# Reading a nanobody interface on a PqqD family protein

A phenylalanine lay among the β-strands of the target, a PqqD family protein from Emticicia, with leucines and a tyrosine nearby. The starting nanobody covered this patch with its three binding loops (CDRs) and part of its framework. All structures and outcomes here were computed, and none was tested experimentally.

Target sequence: MYAINENRILLTELGDEGILFDLQTNDYVSLNETLFKIMKGIEQGNNIDAIIEQLCNEFQVSEADCRADVNLALTELEAKTYIVKCVS

Starting nanobody: QVQLVESGGGSVQAGGSLRLSCAASGKTSNILLMGWFRQAPGKEREGVAALLTKDLKTYYADSVKGRFTVSLDNAKNTVYLQMNSLKPEDTALYYCAALALISDEYTPDNVQLYWGQGTQVTVSA

Backbone model:
């Protein structure tokens, strides 16, 4: 289970997409619709399986491909400390 | 398309208070975030406090939590930074920043970060 690193980033929506403002680098990163939905799901307390199910339904991709893409995104976001693992 | 003018800087003794102001003009309805950043001589600029304009959610650096408060006056399009219990370590040039849309297209490609010229804060022991 992940949570937003609220000491590092601000997340704001822009249409179906989003902006991630990094308080340490003083700069922003664009979030496409898929990545923004992942981040909002985490912010709302959804587990990763629920996020994957929602994305698979919305984008007509296989569960296996969706899961692979989501796991890659989570790895990258965690590496940048934009998200953190909760106590599991 | 957004202009930012800071004011309120100055010199105070440790333990004192200052209130910084940042007046925004131009296309202020397109501002997504306003924040305060600071840079001490020989150091990198760091984020101090920020506010999302949509839901007024606020964020603070750990070093200022409980001492600084960011707020927004909607009528004047002005963001404030109330700085209490100031320390010599707070001495820096303080900048206002705004993240805003540069057009009516509601996409990340139409976002730009704007900076003020800065206002000096000096805290003496």
């Amino acid at each position: 289970m992940y949570a937003i690193n609220e000491n590092r980033i601000l997340l704001t929506e822009l249409g179906d997409e989003g902006i991630l403002f990094d308080l340490q680098t003083n700069d922003y990163v664009s979030l496409n619709e898929t990545l923004f939905k992942i981040m909002k799901g985490i912010e709302q307390g959804n587990n990763i399986d629920a996020i994957i199910e929602q994305l698979c339904n919305e984008f007509q991709v296989s569960e296996a491909d969706c899961r692979a893409d989501v796991n890659l995104a989570l790895t990258e976001l965690e590496a940048k400390t934009y998200i953190v693992k909760c106590v599991s | 398309q957004v202009q930012l003018v800071e004011s309120g800087g100055g010199s105070v003794q440790a333990g004192g208070s200052l209130r910084l102001s940042c007046a925004a003009s131009g296309k202020t309805s397109n501002i997504l975030l306003m924040g305060w950043f600071r840079q001490a001589p020989g150091k990198e600029r760091e984020g101090v406090a920020a506010l999302l304009t949509k839901d007024l959610k606020t964020y603070y650096a750990d070093s200022v939590k409980g001492r600084f408060t960011v707020s927004l006056d909607n009528a004047k399009n002005t963001v404030y930074l109330q700085m209490n219990s100031l320390k010599p370590e707070d001495t820096a040039l303080y900048y206002c920043a705004a993240l805003a849309l540069i057009s009516d297209e509601y996409t990340p490609d139409n976002v730009q970060l704007y900076w003020g010229q800065g206002t000096q804060v000096t805290v003496s022991a």

Residues are numbered sequentially, not by an antibody scheme. Every substitution was made in the current lead, the best binder up to that point.

## The hydrophobic face and its rim

The first mutant carried Leu113→Trp in CDR3, where leucine had rested on target Phe21. The prediction was a regression from the current lead. No reliable pose emerged, so crowding by the larger ring was only a possibility.

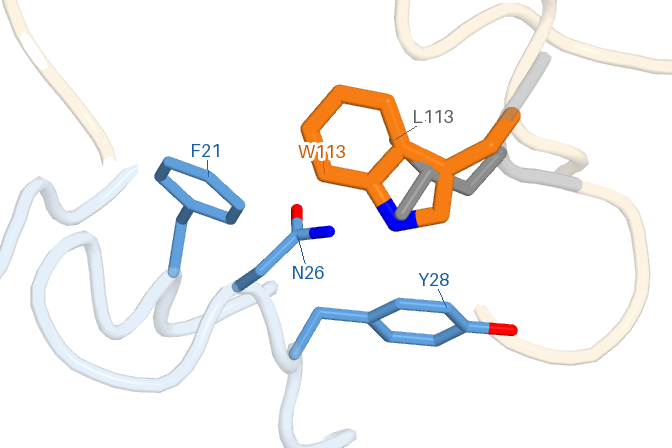
Leu113→Trp beside target Phe21, Asn26 and Tyr28, with the old side chain gray, the new one orange and target residues blue. Only one of the repeated predictions is pictured each time, with dashes for its possible hydrogen bonds; the discussion ignores those that don't recur across predictions.

Leu33→Gln in CDR1 came with Leu52→Asp in CDR2. Both leucines had touched target Leu10, and Leu33 also met target Phe21. With the pair in place, predicted binding was weaker. The pose was uncertain, but polar groups probably suited this greasy surface poorly.

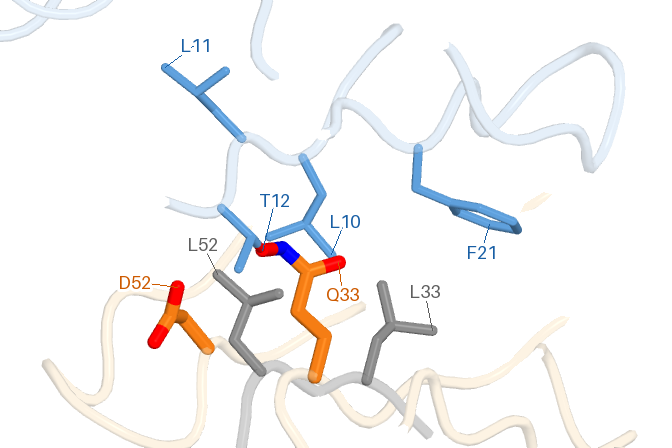
Leu33→Gln and Leu52→Asp near target Leu10, Thr12 and Phe21.

Tyr106→Leu replaced a CDR3 ring lying against target Leu14. Modelled engagement was comparable to the current lead's, and the substitution was not kept. Leucine made the same contact, suggesting that a ring was unnecessary.

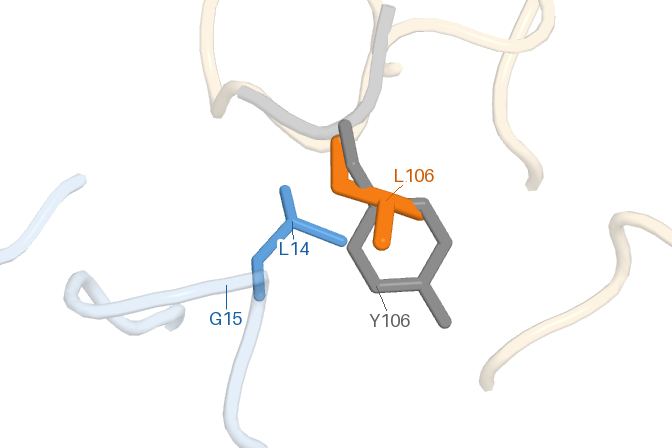
Tyr106→Leu beside target Leu14 and Gly15.

Leu32→Tyr in CDR1 and Leu99→Tyr in CDR3 altered contacts with target Leu14 and Tyr28, respectively. Here the substitutions sharply lowered predicted binding. The binder could not be placed reliably; perhaps one or both rings were too bulky.

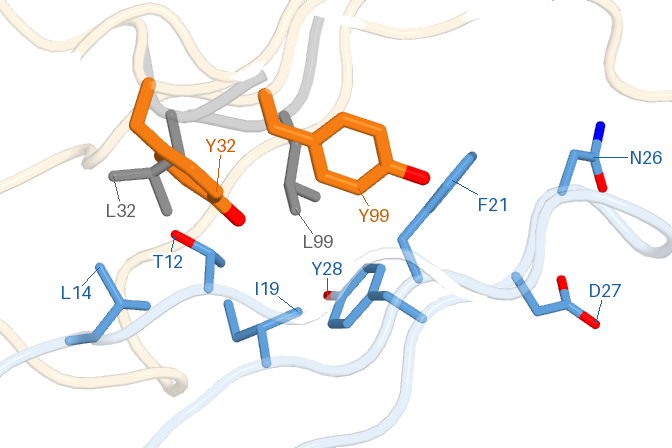
Leu32→Tyr and Leu99→Tyr near target Leu14, Phe21 and Tyr28.

Leu32→Arg and Tyr106→Thr changed two side chains that had leaned on target Leu14. The computed advantage went to the current lead. Without a dependable pose, reduced hydrophobic cover of that leucine remained a guess.

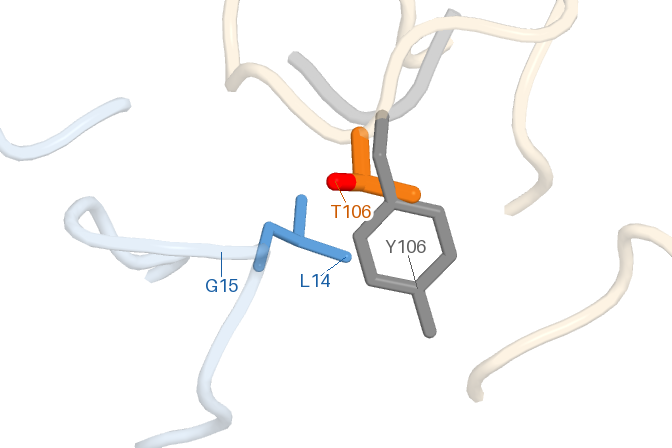
Tyr106→Thr beside target Leu14 and Gly15.

Lys57→Thr replaced a CDR2 lysine that formed a salt bridge with target Glu43. The mutant was expected to bind about as tightly, and the lead stood. Thr57 found no steady partner, while binder Leu113 reached target Tyr28. The bridge seemed dispensable, as exposed ion pairs often are.

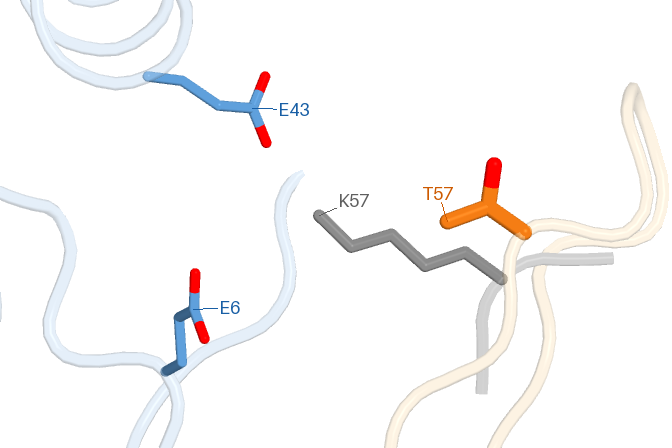
Lys57→Thr near target Glu6 and Glu43.

Leu33→Val shortened the side chain spanning target Leu10 and Phe21. This was a predicted step back from the current lead. No pose was trustworthy, but because valine is also hydrophobic, leucine's reach or shape probably mattered.

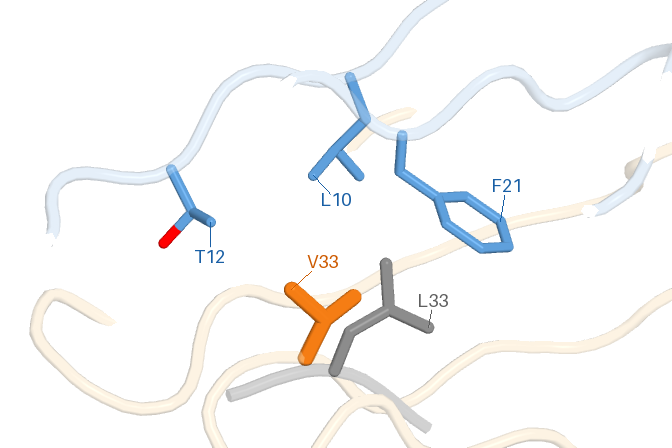
Leu33→Val near target Leu10, Thr12 and Phe21.

Leu32→Lys and Leu99→Thr revisited the leucines on target Leu14 and Tyr28. With both in place, modelled binding was far weaker. The pose was unresolved. Taken with the double tyrosine mutant, this suggested that at least one position favored leucine's nonpolar shape.

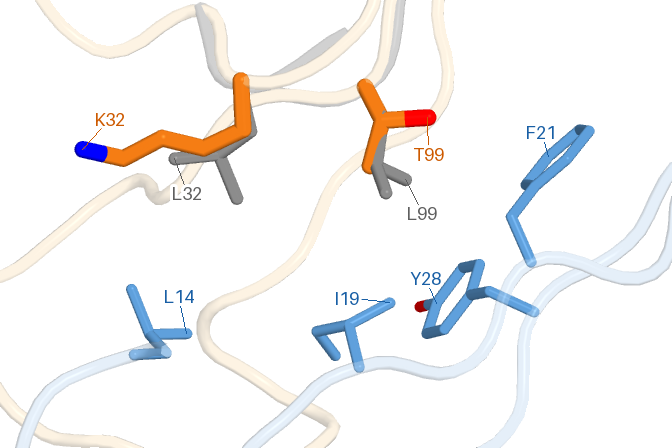
Leu32→Lys and Leu99→Thr, laid onto the earlier design's pose, near target Leu14, Ile19, Phe21 and Tyr28.

## CDR2 and CDR3 along the strands

Leu52→Phe, at the contact with target Leu10, accompanied Pro108→Ser in CDR3, where proline had touched target Leu14, Glu17, Ile19 and Ser30. Predicted engagement was reduced. No convincing pose resulted, and the two effects could not be separated.

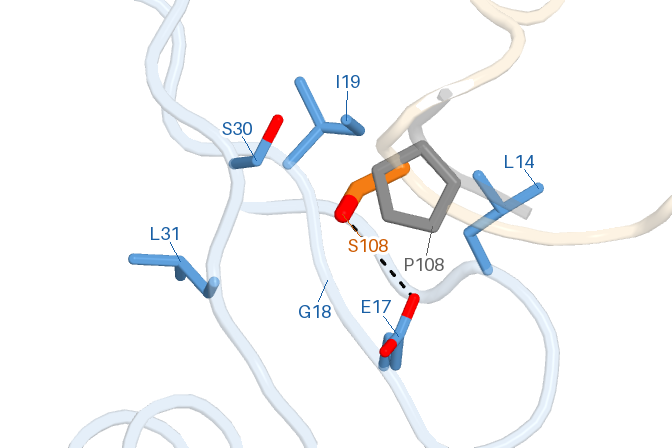
Pro108→Ser near target Leu14, Glu17, Ile19 and Ser30.

Pro108→Phe alone put an aromatic ring in place of that same proline. Here the substitution raised predicted binding, and the mutant became the current lead. Phe108 lay against target Tyr28, Val29 and Ser30, where its broad face plausibly buried more surface. Binder Lys54, Leu99 and Leu113 gained packing on target Glu13, Ile19 and Tyr28, respectively. Meanwhile binder Leu32 left target Leu14, and binder Arg45 lost its backbone hydrogen bond to target Asn26.

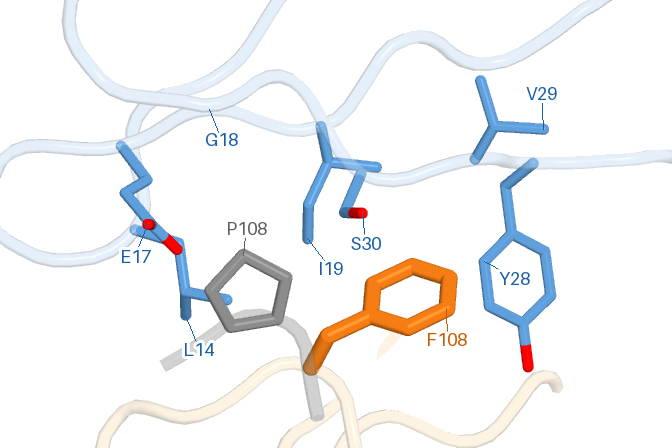
Pro108→Phe near target Leu14, Tyr28, Val29 and Ser30.

Tyr59→Thr shrank a CDR2 residue that, in this lead, touched target Leu10 and Leu23 and hydrogen-bonded to target Glu43. The computed advantage went to the mutant, which was carried forward. Thr59 kept both leucine contacts and bonded to the backbone of target Glu6 and Arg8, so its short reach probably suited that loop. Binder Lys57 gained target Leu10, although binder Gly47, Lys54 and Asp62 lost contacts.

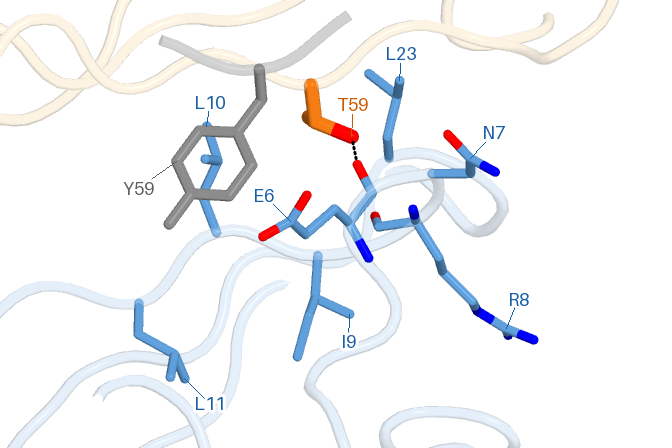
Tyr59→Thr near target Glu6, Arg8, Leu10 and Leu23.

Leu51→Ile in CDR2 was paired with Leu113→Trp. Leu51 had only grazed target Leu10, and Leu113 by now only grazed target Asn26 and Tyr28. This mutant was expected to bind more tightly and became the current lead. Ile51 stayed peripheral, whereas Trp113 lay against target Phe21 and Tyr28. Binder Ala50 gained target Phe21, while binder Phe37 and Lys57 left target Leu23 and Leu10, respectively. Aromatic packing was an attractive explanation, but tryptophan alone had fared worse earlier, so any benefit apparently depended on Ile51 or the intervening substitutions.

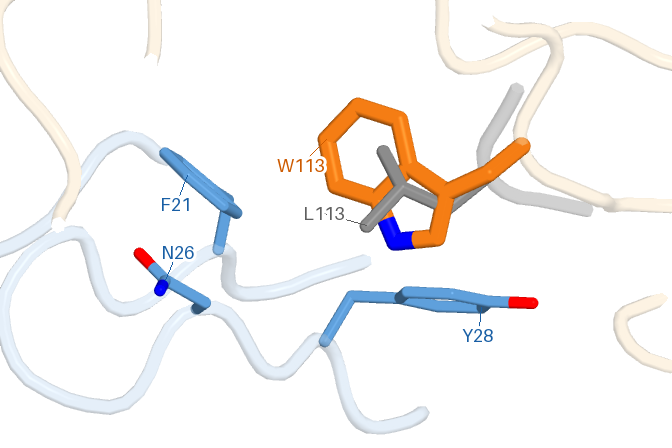
Leu113→Trp beside target Phe21, Asn26 and Tyr28.

Leu52→Met lengthened a side chain resting on target Leu10 and Thr12. The prediction was a regression. Methionine kept both contacts and added target Leu11, but binder Asp55 came close to target Glu43. Repulsion between those acids, or methionine's flexibility, may have outweighed the extra packing.

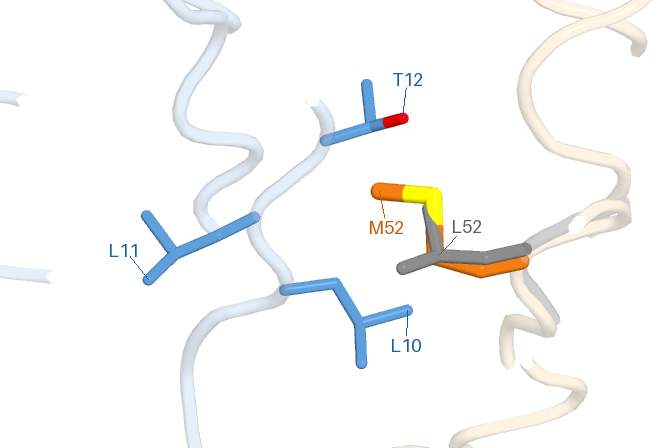
Leu52→Met beside target Leu10, Leu11 and Thr12.

Leu101→Asn and Trp113→Glu changed a CDR3 leucine that skimmed target Leu14 and the ring on target Phe21 and Tyr28. With these in place, predicted binding was weaker. Asn101 remained marginal, Glu113 retained only target Tyr28, and binder Val111 lost its backbone hydrogen bond to that tyrosine. Trading an aromatic face for a charge seemed the likelier cause, though it was not isolated.

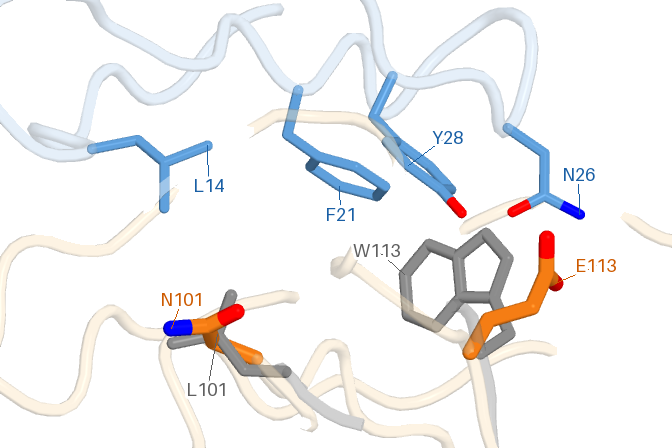
Leu101→Asn and Trp113→Glu near target Leu14, Phe21 and Tyr28.

## Around target Leu14 and the Glu6 to Arg8 loop

Thr58→Asn in CDR2 came with Tyr106→Lys. The threonine had brushed target Glu6 and Leu10, and the tyrosine had covered target Leu14. Modelled engagement was comparable, and neither was kept. Asn58 stayed at the fringe, while Lys106 and binder Leu101 met target Leu14. Lysine's hydrocarbon stem presumably stood in for the ring.

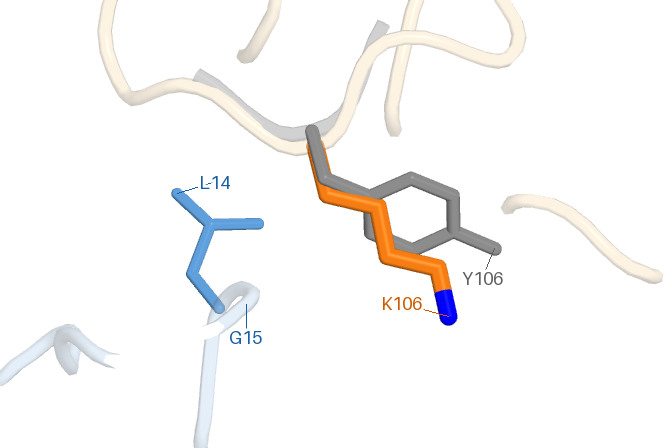
Tyr106→Lys beside target Leu14 and Gly15.

Thr59→Asn replaced the residue that bonded to the backbone of target Glu6 and Arg8 and touched target Leu10 and Leu23. Here predicted binding fell steeply. Asparagine kept those contacts and added a bond to the backbone of target Ile9, and binder Lys54 and Leu101 gained packing. However, binder Leu33 left target Leu10, and binder Arg45 lost the bond to target Asn26 that it had regained. The amide may have shifted the binder, though the contacts did not fully explain so large a drop.

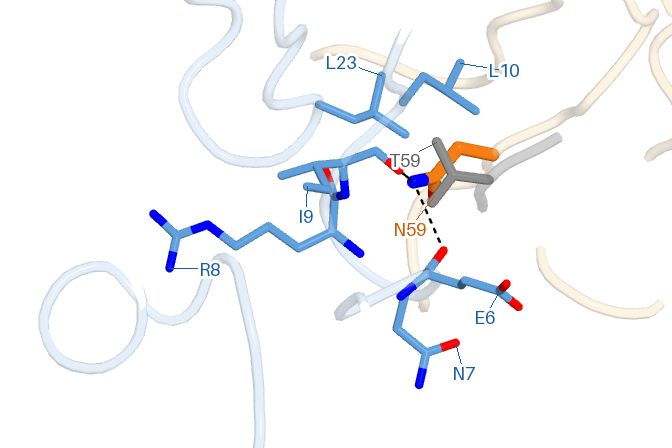
Thr59→Asn near target Glu6, Arg8, Ile9 and Leu10.

Thr107→Asn altered a CDR3 residue in glancing contact with target Leu14. The computed comparison was a tie, leaving the lead unchanged. Asparagine was equally peripheral, which probably explained the indifference.

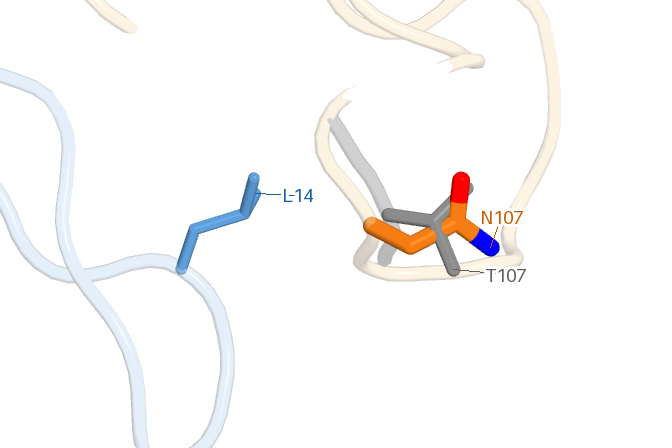
Thr107→Asn near target Leu14.

Thr59→Tyr put the original ring back where threonine bonded to the target's loop backbone. The mutant was expected to bind far less tightly. Tyr59 touched target Asn7, Leu10 and Leu23 but lacked those hydrogen bonds. Although binder Leu101 gained target Leu14, binder Leu33 left target Leu10, and binder Phe37 and Ala50 left target Phe21. The ring's bulk may have loosened the central packing.

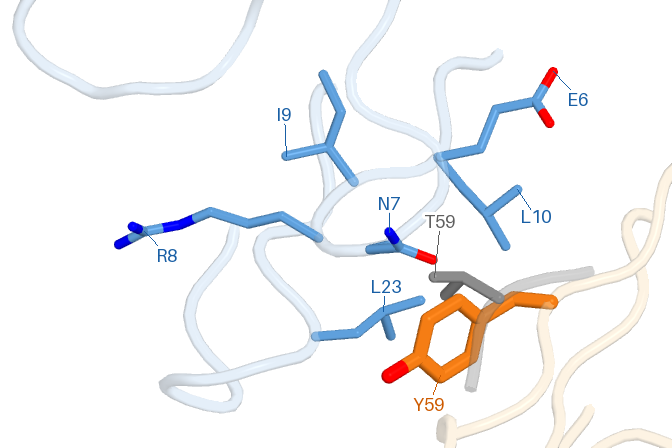
Thr59→Tyr near target Glu6, Asn7, Arg8, Leu10 and Leu23.

Ile51→Val trimmed a side chain that scarcely reached target Leu10. The prediction showed essentially no change, so isoleucine stayed. Binder Lys54 gained packing on target Glu13, but valine remained marginal, suggesting little direct role for this position.

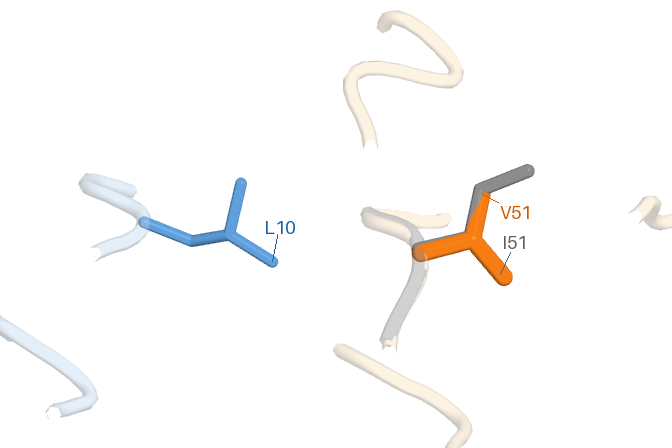
Ile51→Val near target Leu10.

## The whole interface

The best design carried Leu51→Ile, Tyr59→Thr, Pro108→Phe and Leu113→Trp. It was predicted to bind far better than the starting nanobody, with a confidently modelled interface.

Final sequence: QVQLVESGGGSVQAGGSLRLSCAASGKTSNILLMGWFRQAPGKEREGVAAILTKDLKTTYADSVKGRFTVSLDNAKNTVYLQMNSLKPEDTALYYCAALALISDEYTFDNVQWYWGQGTQVTVSA

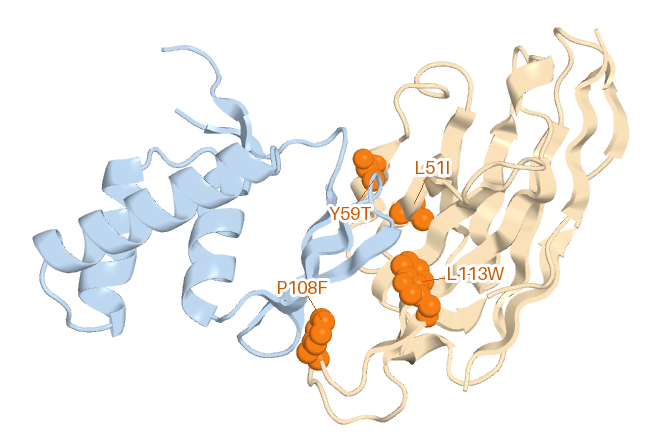
The final complex, with the target pale blue, the binder pale orange and side chains that differ from the start as orange spheres.

The predictions favored a binder that covered the target's strands with well-fitted hydrophobic side chains. That meant leucine at binder position 33 on target Leu10 and Phe21, leucine at 52 on target Leu10 and Thr12, and probably leucine at 99 on target Tyr28. They favored phenylalanine at 108 along target Tyr28 to Ser30 and, alongside the other retained substitutions, tryptophan at 113 across target Phe21 and Tyr28. At 59 they preferred threonine, small and able to hydrogen-bond to the target's backbone.

Binder positions 51, 57, 58, 106 and 107 tolerated at least some change. The predictions argued against shortening Leu33, lengthening Leu52, or placing asparagine or tyrosine at 59. On the evidence of paired substitutions, they also disfavored polar or charged groups at the central hydrophobic contacts, and tyrosines at both 32 and 99.